# Designing a minibinder against a Lacticaseibacillus methyl-accepting chemotaxis protein

This site posed a problem of mixed chemistry. The target, a methyl-accepting chemotaxis protein from Lacticaseibacillus (possibly a single domain of it), offered a largely helical surface where aliphatic and aromatic side chains lay among amides and carboxylates. A binder had to cover the greasy patches without stranding their polar neighbors.

Target sequence: MTMNKNQQKMAQYGYTINNVMSRTDELQDELNPLFIQLREAIDNNKVDDFKKDDYEDIRSKFAAGTAEYAEMLKKFESAQVPARFIGNHKLLTKAFASFVEGCQQMTDSLGDDKQIDVDSFNAAEKQQDEASEKVSKFLNKIQVLV

Starting 71-residue minibinder: MSLEELKEMYGKEAIKAVKNGDEERLNEIKEEVANSPELWESLMEKLKKDFKEFLKEMAEKGIGLASKKKR

In silico complex, binder last:
């Protein structure tokens, strides 16, 4: 390779962040409509109106999406990080880990026979929202340093 | 091909190579433009600018399932 080590590290980091954040955006677009259905059903006391097959499909997609988020967290954790981003990347990774934890809790709140643990669902949503704000914060801090 | 056309062509190829993790293609691009330091500097600045813009876009979008309200 004829690129110097710093250029190589920057290119690798850019690829990693691009890959993870682009896939995260796609998953958000896939899961958001399902979250809205659940939130509306919970808020309107209409969870029992779900057909069993439709509810189980949502459960399955949340579980699969959460597993994908967990794989993306591994990519953050194993990234080759340029020296000037190390501090903010660690905080970004911690925030993303908290987001994944919230996703897992939300998935787990969707119990058998349409038995949703609403307190867990709400706590999971709050954790995801708070983690999302931190992810945005640290992406901006890295952006300023590029 | 004009210098501006070469800048645009190699800019697109360099961005694609970064996205694909294609270090070999990046090295080929560097060798192909070795006699034009202006072109190489322009390509590096474009990659940096595009990464910076991507980070801004992702930070603005947010990642929460409810973050659609921010879009």
């Amino acid at each position: 390779m004829t690129m110097n080590k710093n250029q190589q590290k920057m290119a690798q980091y850019g690829y990693t962040i691009n890959n993870v954040m682009s896939r995260t955006d796609e998953l958000q677009d896939e899961l958001n409509p399902l979250f809205i259905q659940l939130r509306e059903a919970i808020d309107n006391n209409k969870v029992d109106d779900f057909k069993k097959d439709d509810y189980e499909d949502i459960r399955s997609k949340f579980a699969a999406g959460t597993a994908e988020y967990a794989e993306m967290l591994k990519k953050f954790e194993s990234a080759q990080v340029p020296a000037r981003f190390i501090g903010n990347h660690k905080l970004l990774t911690k925030a993303f880990a908290s987001f994944v934890e919230g996703c897992q809790q939300m998935t787990d709140s969707l119990g058998d026979d349409k038995q949703i643990d609403v307190d867990s669902f709400n706590a999971a949503e709050k954790q995801q929202d708070e983690a999302s704000e931190k992810v945005s914060k640290f992406l901006n801090k890295i952006q300023v340093l590029v | 091909m004009s210098l501006e056309e070469l800048k645009e062509m190699y800019g697109k190829e360099a961005i694609k190579a970064v996205k694909n993790g294609d270090e070999e293609r990046l090295n080929e691009i560097k060798e192909e433009v070795a006699n034009s330091p202006e072109l190489w500097e322009s390509l590096m600045e474009k990659l940096k600018k595009d990464f910076k813009e991507f980070l801004k876009e992702m930070a603005e979008k947010g990642i929460g399932l409810a973050s659609k309200k921010k879009r």

All structures and binding outcomes here were predicted by computer, and none was measured. Each mutant was built from and compared with the current lead, initially the starting design. Mutations always refer to the binder.

## 1. K52→E, A59→M, K61→R

In our computational screen, K52→E, A59→M and K61→R were predicted to weaken binding sharply. The mutant had no reliable pose. In the current lead, these helix 3 residues all met the target: K52 hydrogen-bonded to the backbone of target Q143, A59 sat against target S136, and K61 paired with target D25. Charge reversal at 52 or crowding at 59 could have been responsible.

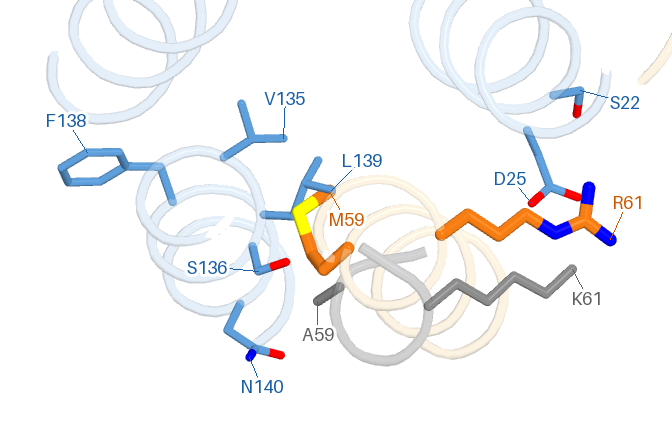
A59→M and K61→R overlaid on the earlier pose near target D25 and S136, with old side chains gray, new ones orange and target residues blue. These views use one predicted model apiece and draw its polar contacts as dashes; the discussion ignores those that don't recur across predictions.

## 2. V18→I, E23→D, E31→F

With the current lead as the baseline, V18→I, E23→D and E31→F kept predicted affinity about level. The larger I18, in helix 1, packed on target Y15, which valine had only grazed. In helix 2, D23 brushed target Q12 as before, and F31 scarcely reached target M1. These peripheral mutations were not kept.

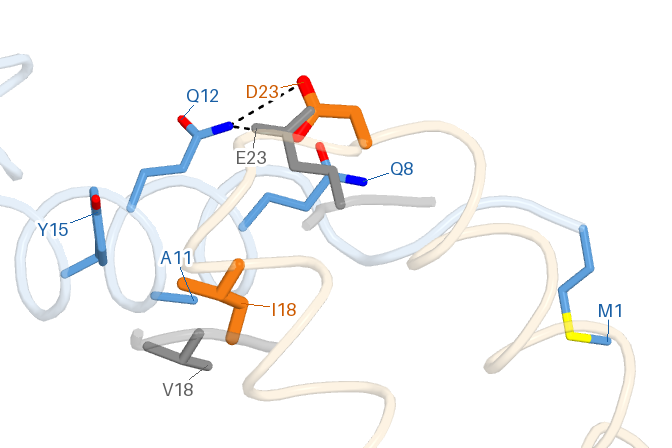
V18→I and E23→D near target A11, Q12 and Y15.

## 3. L55→V, K56→M, R71→K

Bottom line on L55→V, K56→M and R71→K: much poorer predicted binding. No dependable complex emerged. Of the original residues, only L55 had been well engaged, packing from helix 3 on target I142 and Q143. The shorter valine may have left that patch underfilled.

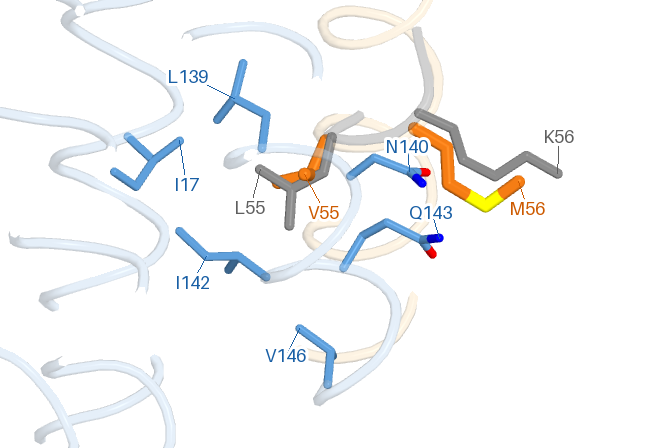
L55→V and K56→M near target N140, I142 and Q143.

## 4. E23→Q, K48→Y, L55→V

Predicted binding with E23→Q, K48→Y and L55→V worsened greatly. The model could not place this mutant with confidence. Valine at 55 was again a suspect, although replacing K48, which had rested on target V146, with a bulky ring could also have contributed.

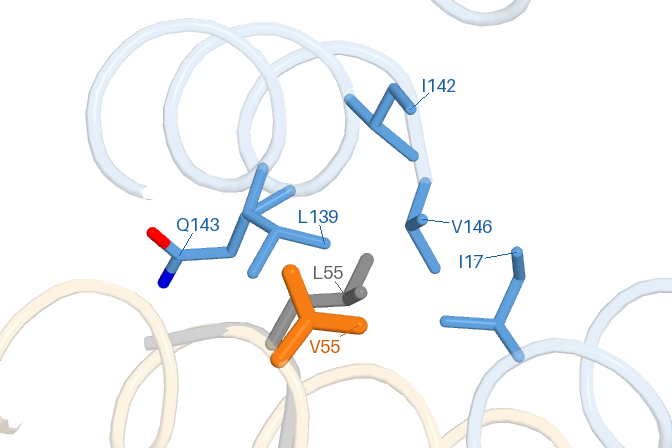
L55→V near target L139, I142 and Q143.

## 5. N27→Y, K52→M, F54→L

In the screen, N27→Y, K52→M and F54→L were predicted to weaken binding severely. The pose became uncertain. N27 had made no lasting contact, but methionine could not reproduce the hydrogen bond from K52's amine to target Q143. Leucine also offered less surface than the F54 ring that had covered target N18 and M21.

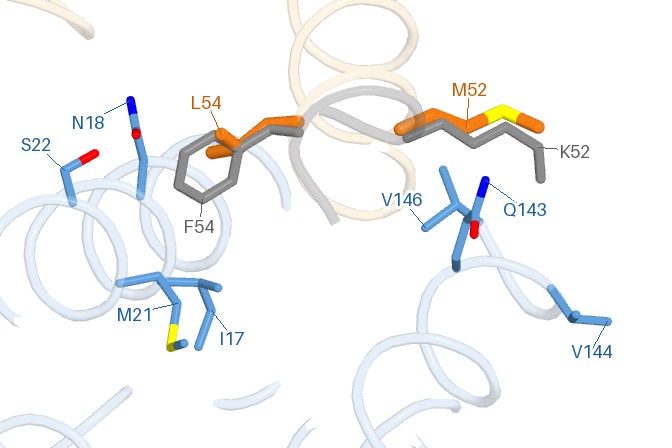
K52→M and F54→L near target N18, M21, Q143 and V146.

## 6. K19→Y, K48→D, F51→Y

Against the current lead, K19→Y, K48→D and F51→Y lowered predicted affinity steeply. No trustworthy pose remained. F51, in helix 3, had nestled among target M10, Y13, G14, I17 and V146, a mostly nonpolar setting that might not accommodate a hydroxyl. D48 would also have put a carboxylate beside target V146.

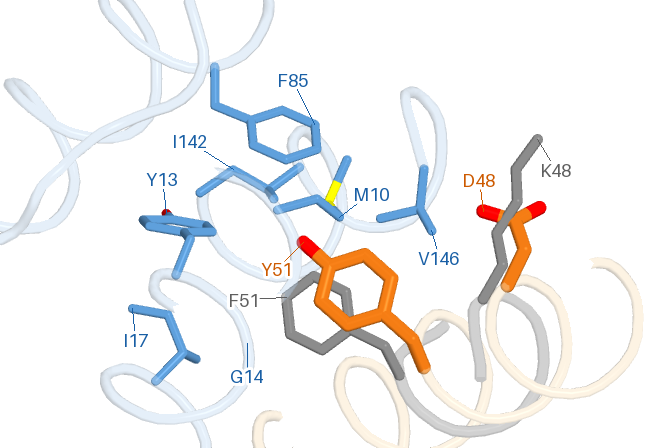
F51→Y and K48→D overlaid on the earlier pose near target M10, Y13, I17 and V146.

## 7. E31→A, L55→R, R71→Y

Bottom line on E31→A, L55→R and R71→Y: far poorer modelled binding. The binder's placement was unresolved. Neither E31 nor R71 had held a stable contact, so the likeliest cause was a long, charged arginine where leucine had lain against target I142.

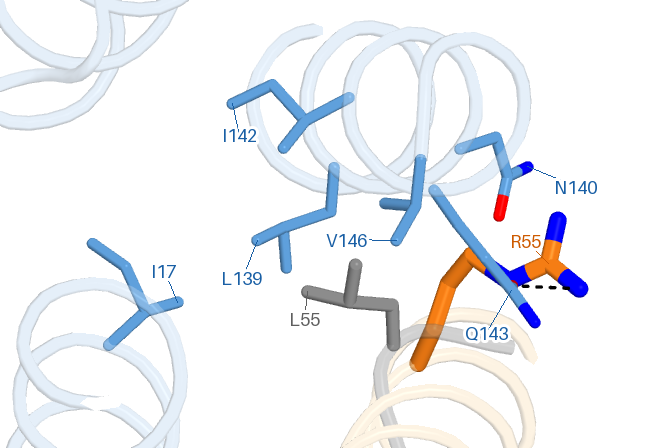
L55→R near target I17, L139 and I142.

## 8. E31→K, F51→Q, R71→M

Computed binding with E31→K, F51→Q and R71→M worsened drastically. There was no credible pose to inspect. Only F51 had been a steady interface residue, and a polar amide was probably a poor substitute for its ring against target Y13 and I17.

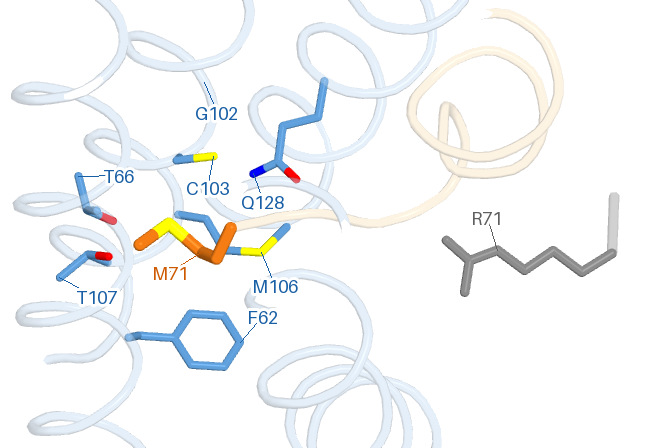
R71→M overlaid on the earlier pose near target F62, M106 and Q128.

## 9. M44→I, K48→S, L65→W

In our screen, M44→I, K48→S and L65→W were predicted to strengthen binding. I44 retained methionine's packing on target Q7, while S48 largely withdrew from target V146. In the C-terminal loop, L65 had touched target L31, F35 and F62. Tryptophan gave up F35 but reached target Y69, C103 and Q128, hydrogen-bonding to the last. Fuller occupation of this pocket plausibly explained the gain, though it was not tested alone. The mutant became the current lead.

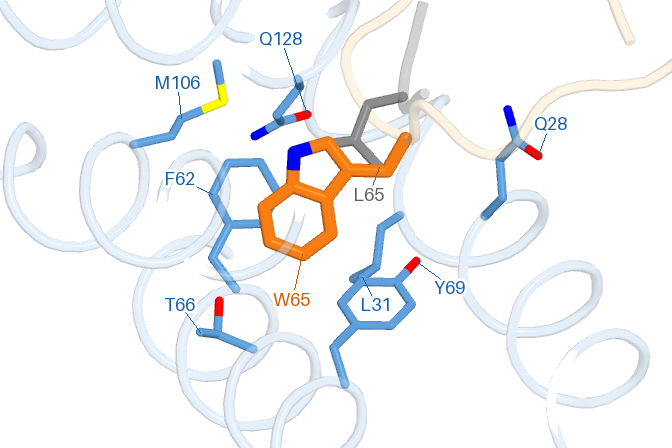
L65→W among target L31, F62, Y69 and Q128.

## 10. A34→M, L55→I, R71→Q

Relative to the new lead, A34→M, L55→I and R71→Q lowered predicted affinity substantially. M34 stayed marginal and Q71 unengaged. I55 packed on target I17, L139 and Q143 but no longer on I142, and hydrogen bonds from K52 to target Q143 and from W65 to target Q128 disappeared. Isoleucine's branching near the backbone may have changed how helix 3 sat.

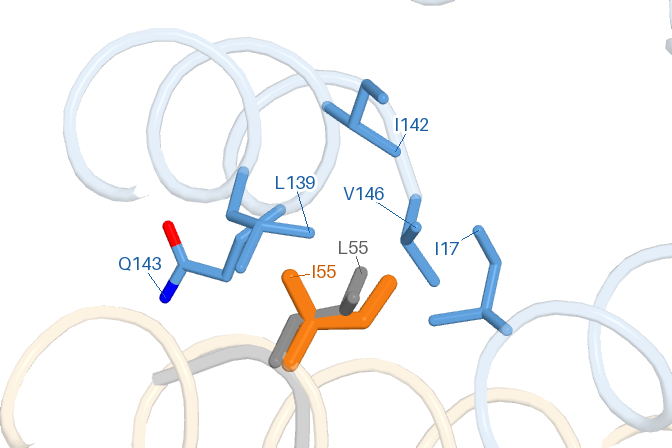
L55→I near target I17, L139, I142 and Q143.

## 11. D50→Y, A66→P

Bottom line on D50→Y and A66→P: greatly improved predicted binding. Y50 only skimmed target N18, where aspartate had made no steady contact. P66 kept alanine's packing on target F35, exchanged target M106 for E125, and lost a backbone hydrogen bond to target Q128. Elsewhere, binder E23 gained hydrogen bonds to target Q12 and Y15, and binder E41 to target Q7. Proline may have stiffened the loop beside W65, but the local contacts did not explain so large a gain. Both mutations were carried forward.

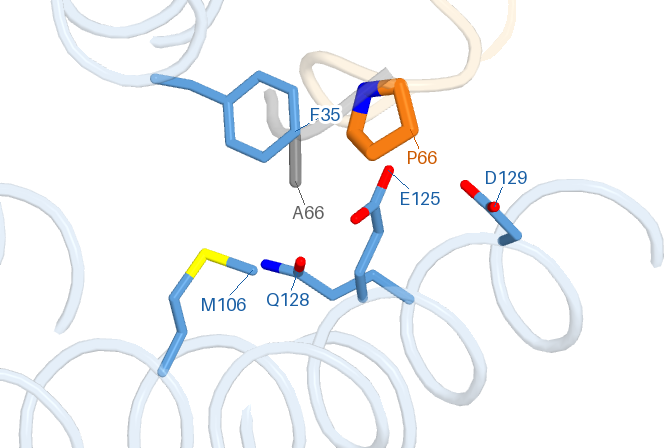
A66→P near target F35, E125 and Q128.

## 12. S48→L, K52→G, M58→R

Predicted binding with S48→L, K52→G and M58→R worsened. L48 gained packing on target M10, and R58 stayed on target M21 while adding a salt bridge to target D25. Glycine, however, lost K52's hydrogen bonds to target Q143 and V146 and may have loosened helix 3. Those losses apparently outweighed the additions.

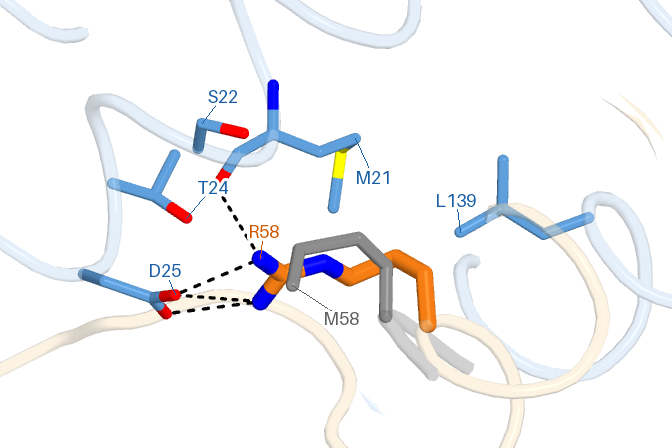
M58→R near target M21 and D25.

## 13. G21→L, W40→L, W65→I

In the screen, G21→L, W40→L and W65→I were predicted to weaken binding markedly. L21 preserved the backbone hydrogen bond to target Y15. L40 still touched target M3 but lost tryptophan's packing and hydrogen bond with target Q7. I65 reached only target F35 and Q128, abandoning L31, F62, Y69, C103 and M106. Either lost indole could have been costly.

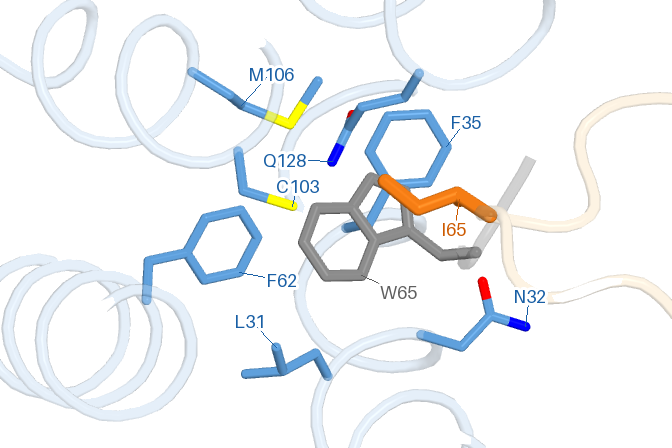
W65→I near target L31, F35, F62 and Q128.

## 14. E23→Q, W40→K, Y50→K

With the current lead as the baseline, E23→Q, W40→K and Y50→K cut predicted affinity heavily. Q23 stayed on target Y15 but lost the hydrogen bonds to it and to target Q12. Neither lysine made a persistent contact, so W40's hold on target M3 and Q7 vanished. With W65 intact here, the result suggested that W40 mattered in its own right, without isolating it.

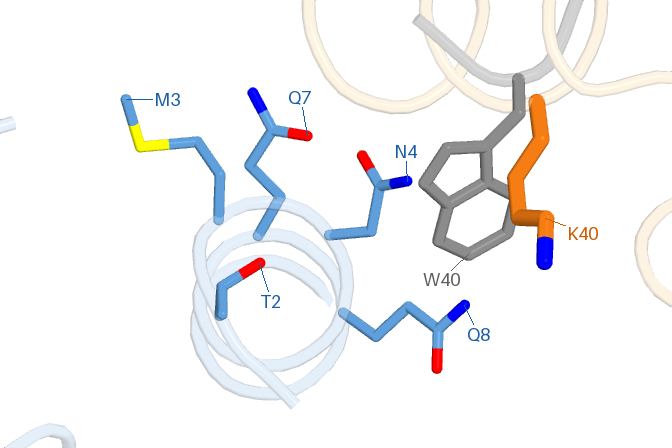
W40→K near target M3 and Q7.

## 15. E41→T, G62→T, G64→H

Bottom line on E41→T, G62→T and G64→H: predicted binding essentially unaffected. T41 lost the hydrogen bond to target Q7, and H64 found no steady partner. T62 engaged target S132 and V135 more closely than glycine had, while binder I63 slipped off target T24, F96 and F99. Gains and losses in the loop may have cancelled, and the current lead stayed.

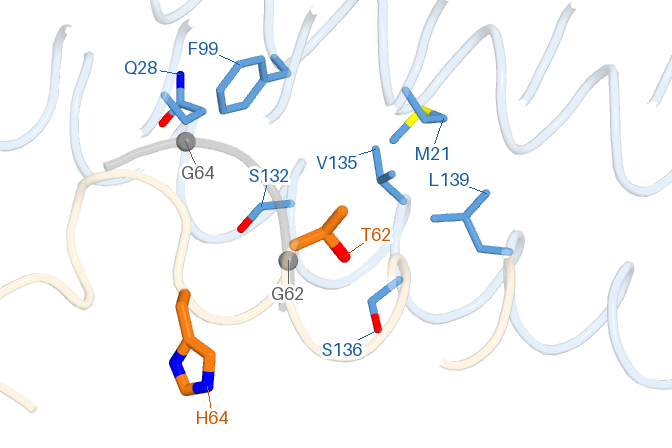
G62→T and G64→H near target Q28, F99, S132 and V135.

## 16. E41→Y, K56→L

Modelled binding with E41→Y and K56→L held about steady. Y41 gave up the hydrogen bond to target Q7, and L56 made only glancing contact with target Q143, where lysine had packed. Both contacts therefore looked dispensable. Neither mutation was adopted.

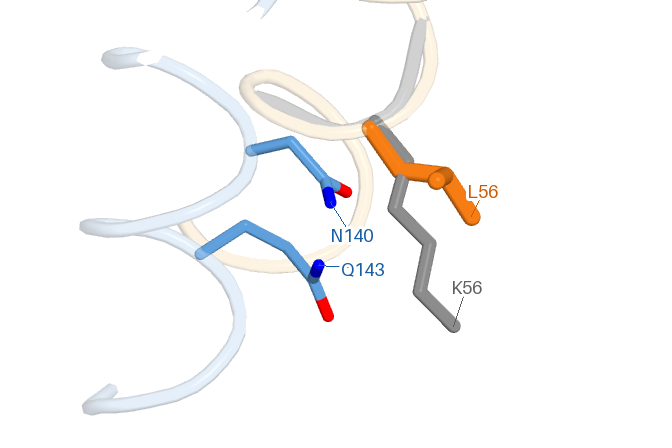
K56→L near target N140 and Q143.

## 17. M9→K, K30→L, S48→Q

In our screen, M9→K, K30→L and S48→Q were predicted to strengthen binding. Position 9 remained off the interface, and position 30 still just brushed target Q12. Q48 packed on target M10, which serine had hardly reached, and binder N27 replaced E23 in hydrogen-bonding to target Q12. Glutamine's reach may have helped, but L48 had touched the same methionine in a mutant that fared worse, leaving the cause uncertain. This became the current lead.

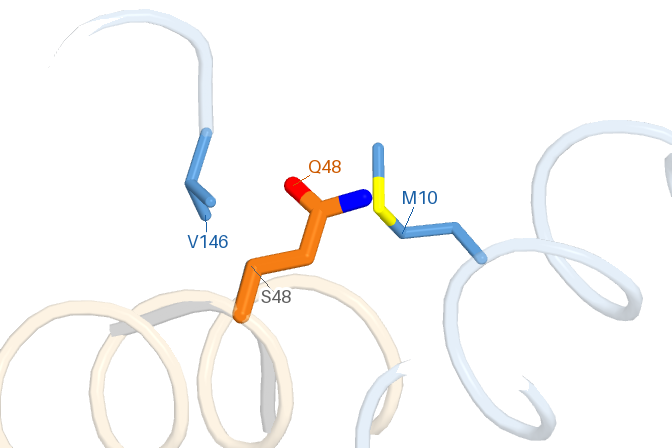
S48→Q near target M10 and V146.

## 18. L26→Q, F51→I, K52→E

Against that lead, L26→Q, F51→I and K52→E lowered predicted affinity dramatically. Q26 still packed on target Y15. I51 retained only target G14, losing the ring's contacts with target Y13, I17 and V146. E52, whose carboxylate could not donate to backbone carbonyls, lost the hydrogen bonds to target Q143 and V146. Both helix 3 mutations plausibly contributed, and the mutant was discarded.

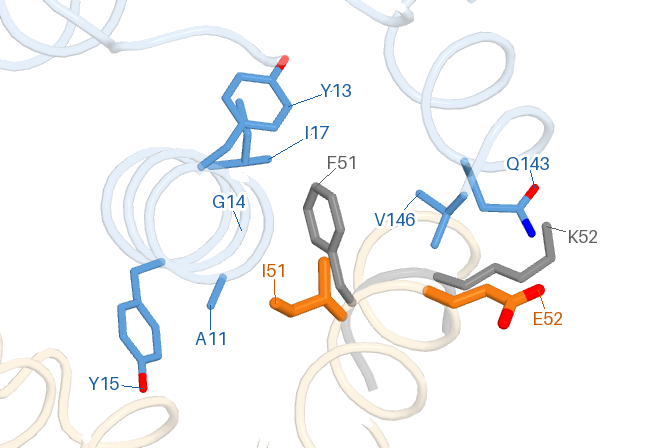
F51→I and K52→E near target Y13, G14, I17, Q143 and V146.

## The final design

The best design was mutant 17, which carried M9→K, K30→L, M44→I, K48→Q, D50→Y, L65→W and A66→P. It had a confidently modelled interface and was predicted to bind far better than the starting design.

Final sequence: MSLEELKEKYGKEAIKAVKNGDEERLNEILEEVANSPELWESLIEKLQKYFKEFLKEMAEKGIGWPSKKKR

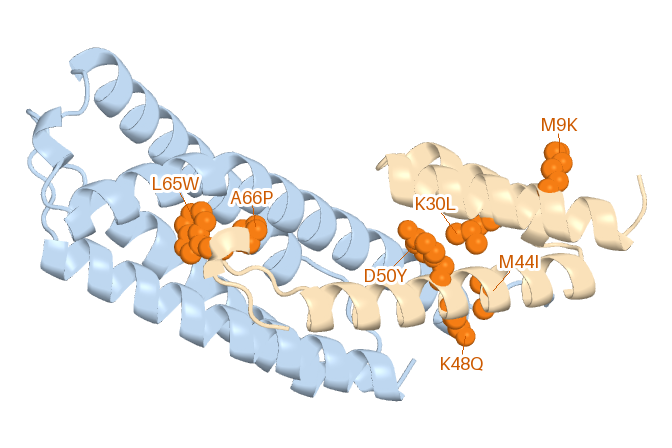
The final complex, with the target pale blue, the binder pale orange and side chains that differ from the start shown as orange spheres.

## What this target wanted from a binder

The predictions favored a closely fitted helix 3: phenylalanine at 51 against target Y13, G14 and I17, leucine at 55 against target L139 and I142, and lysine at 52 donating hydrogen bonds to target Q143 and V146. Every mutant altering one of these positions fared worse, even with conservative substitutions, though always alongside other mutations. Binder F54 and M58 covered target M21, and K61 supplied a positive charge for target D25 and D29.

On either side, the predictions favored large aromatics: W40 against target M3 and Q7, and W65 in the pocket lined by target L31, F35, F62 and M106. The Y50 and P66 pair brought the largest predicted gain, while binder positions 41, 56, 62 and 64 appeared more forgiving. The changes to avoid were shrinking either tryptophan, adding polarity at 51, putting charge or β-branching at 55, and removing the amine at 52.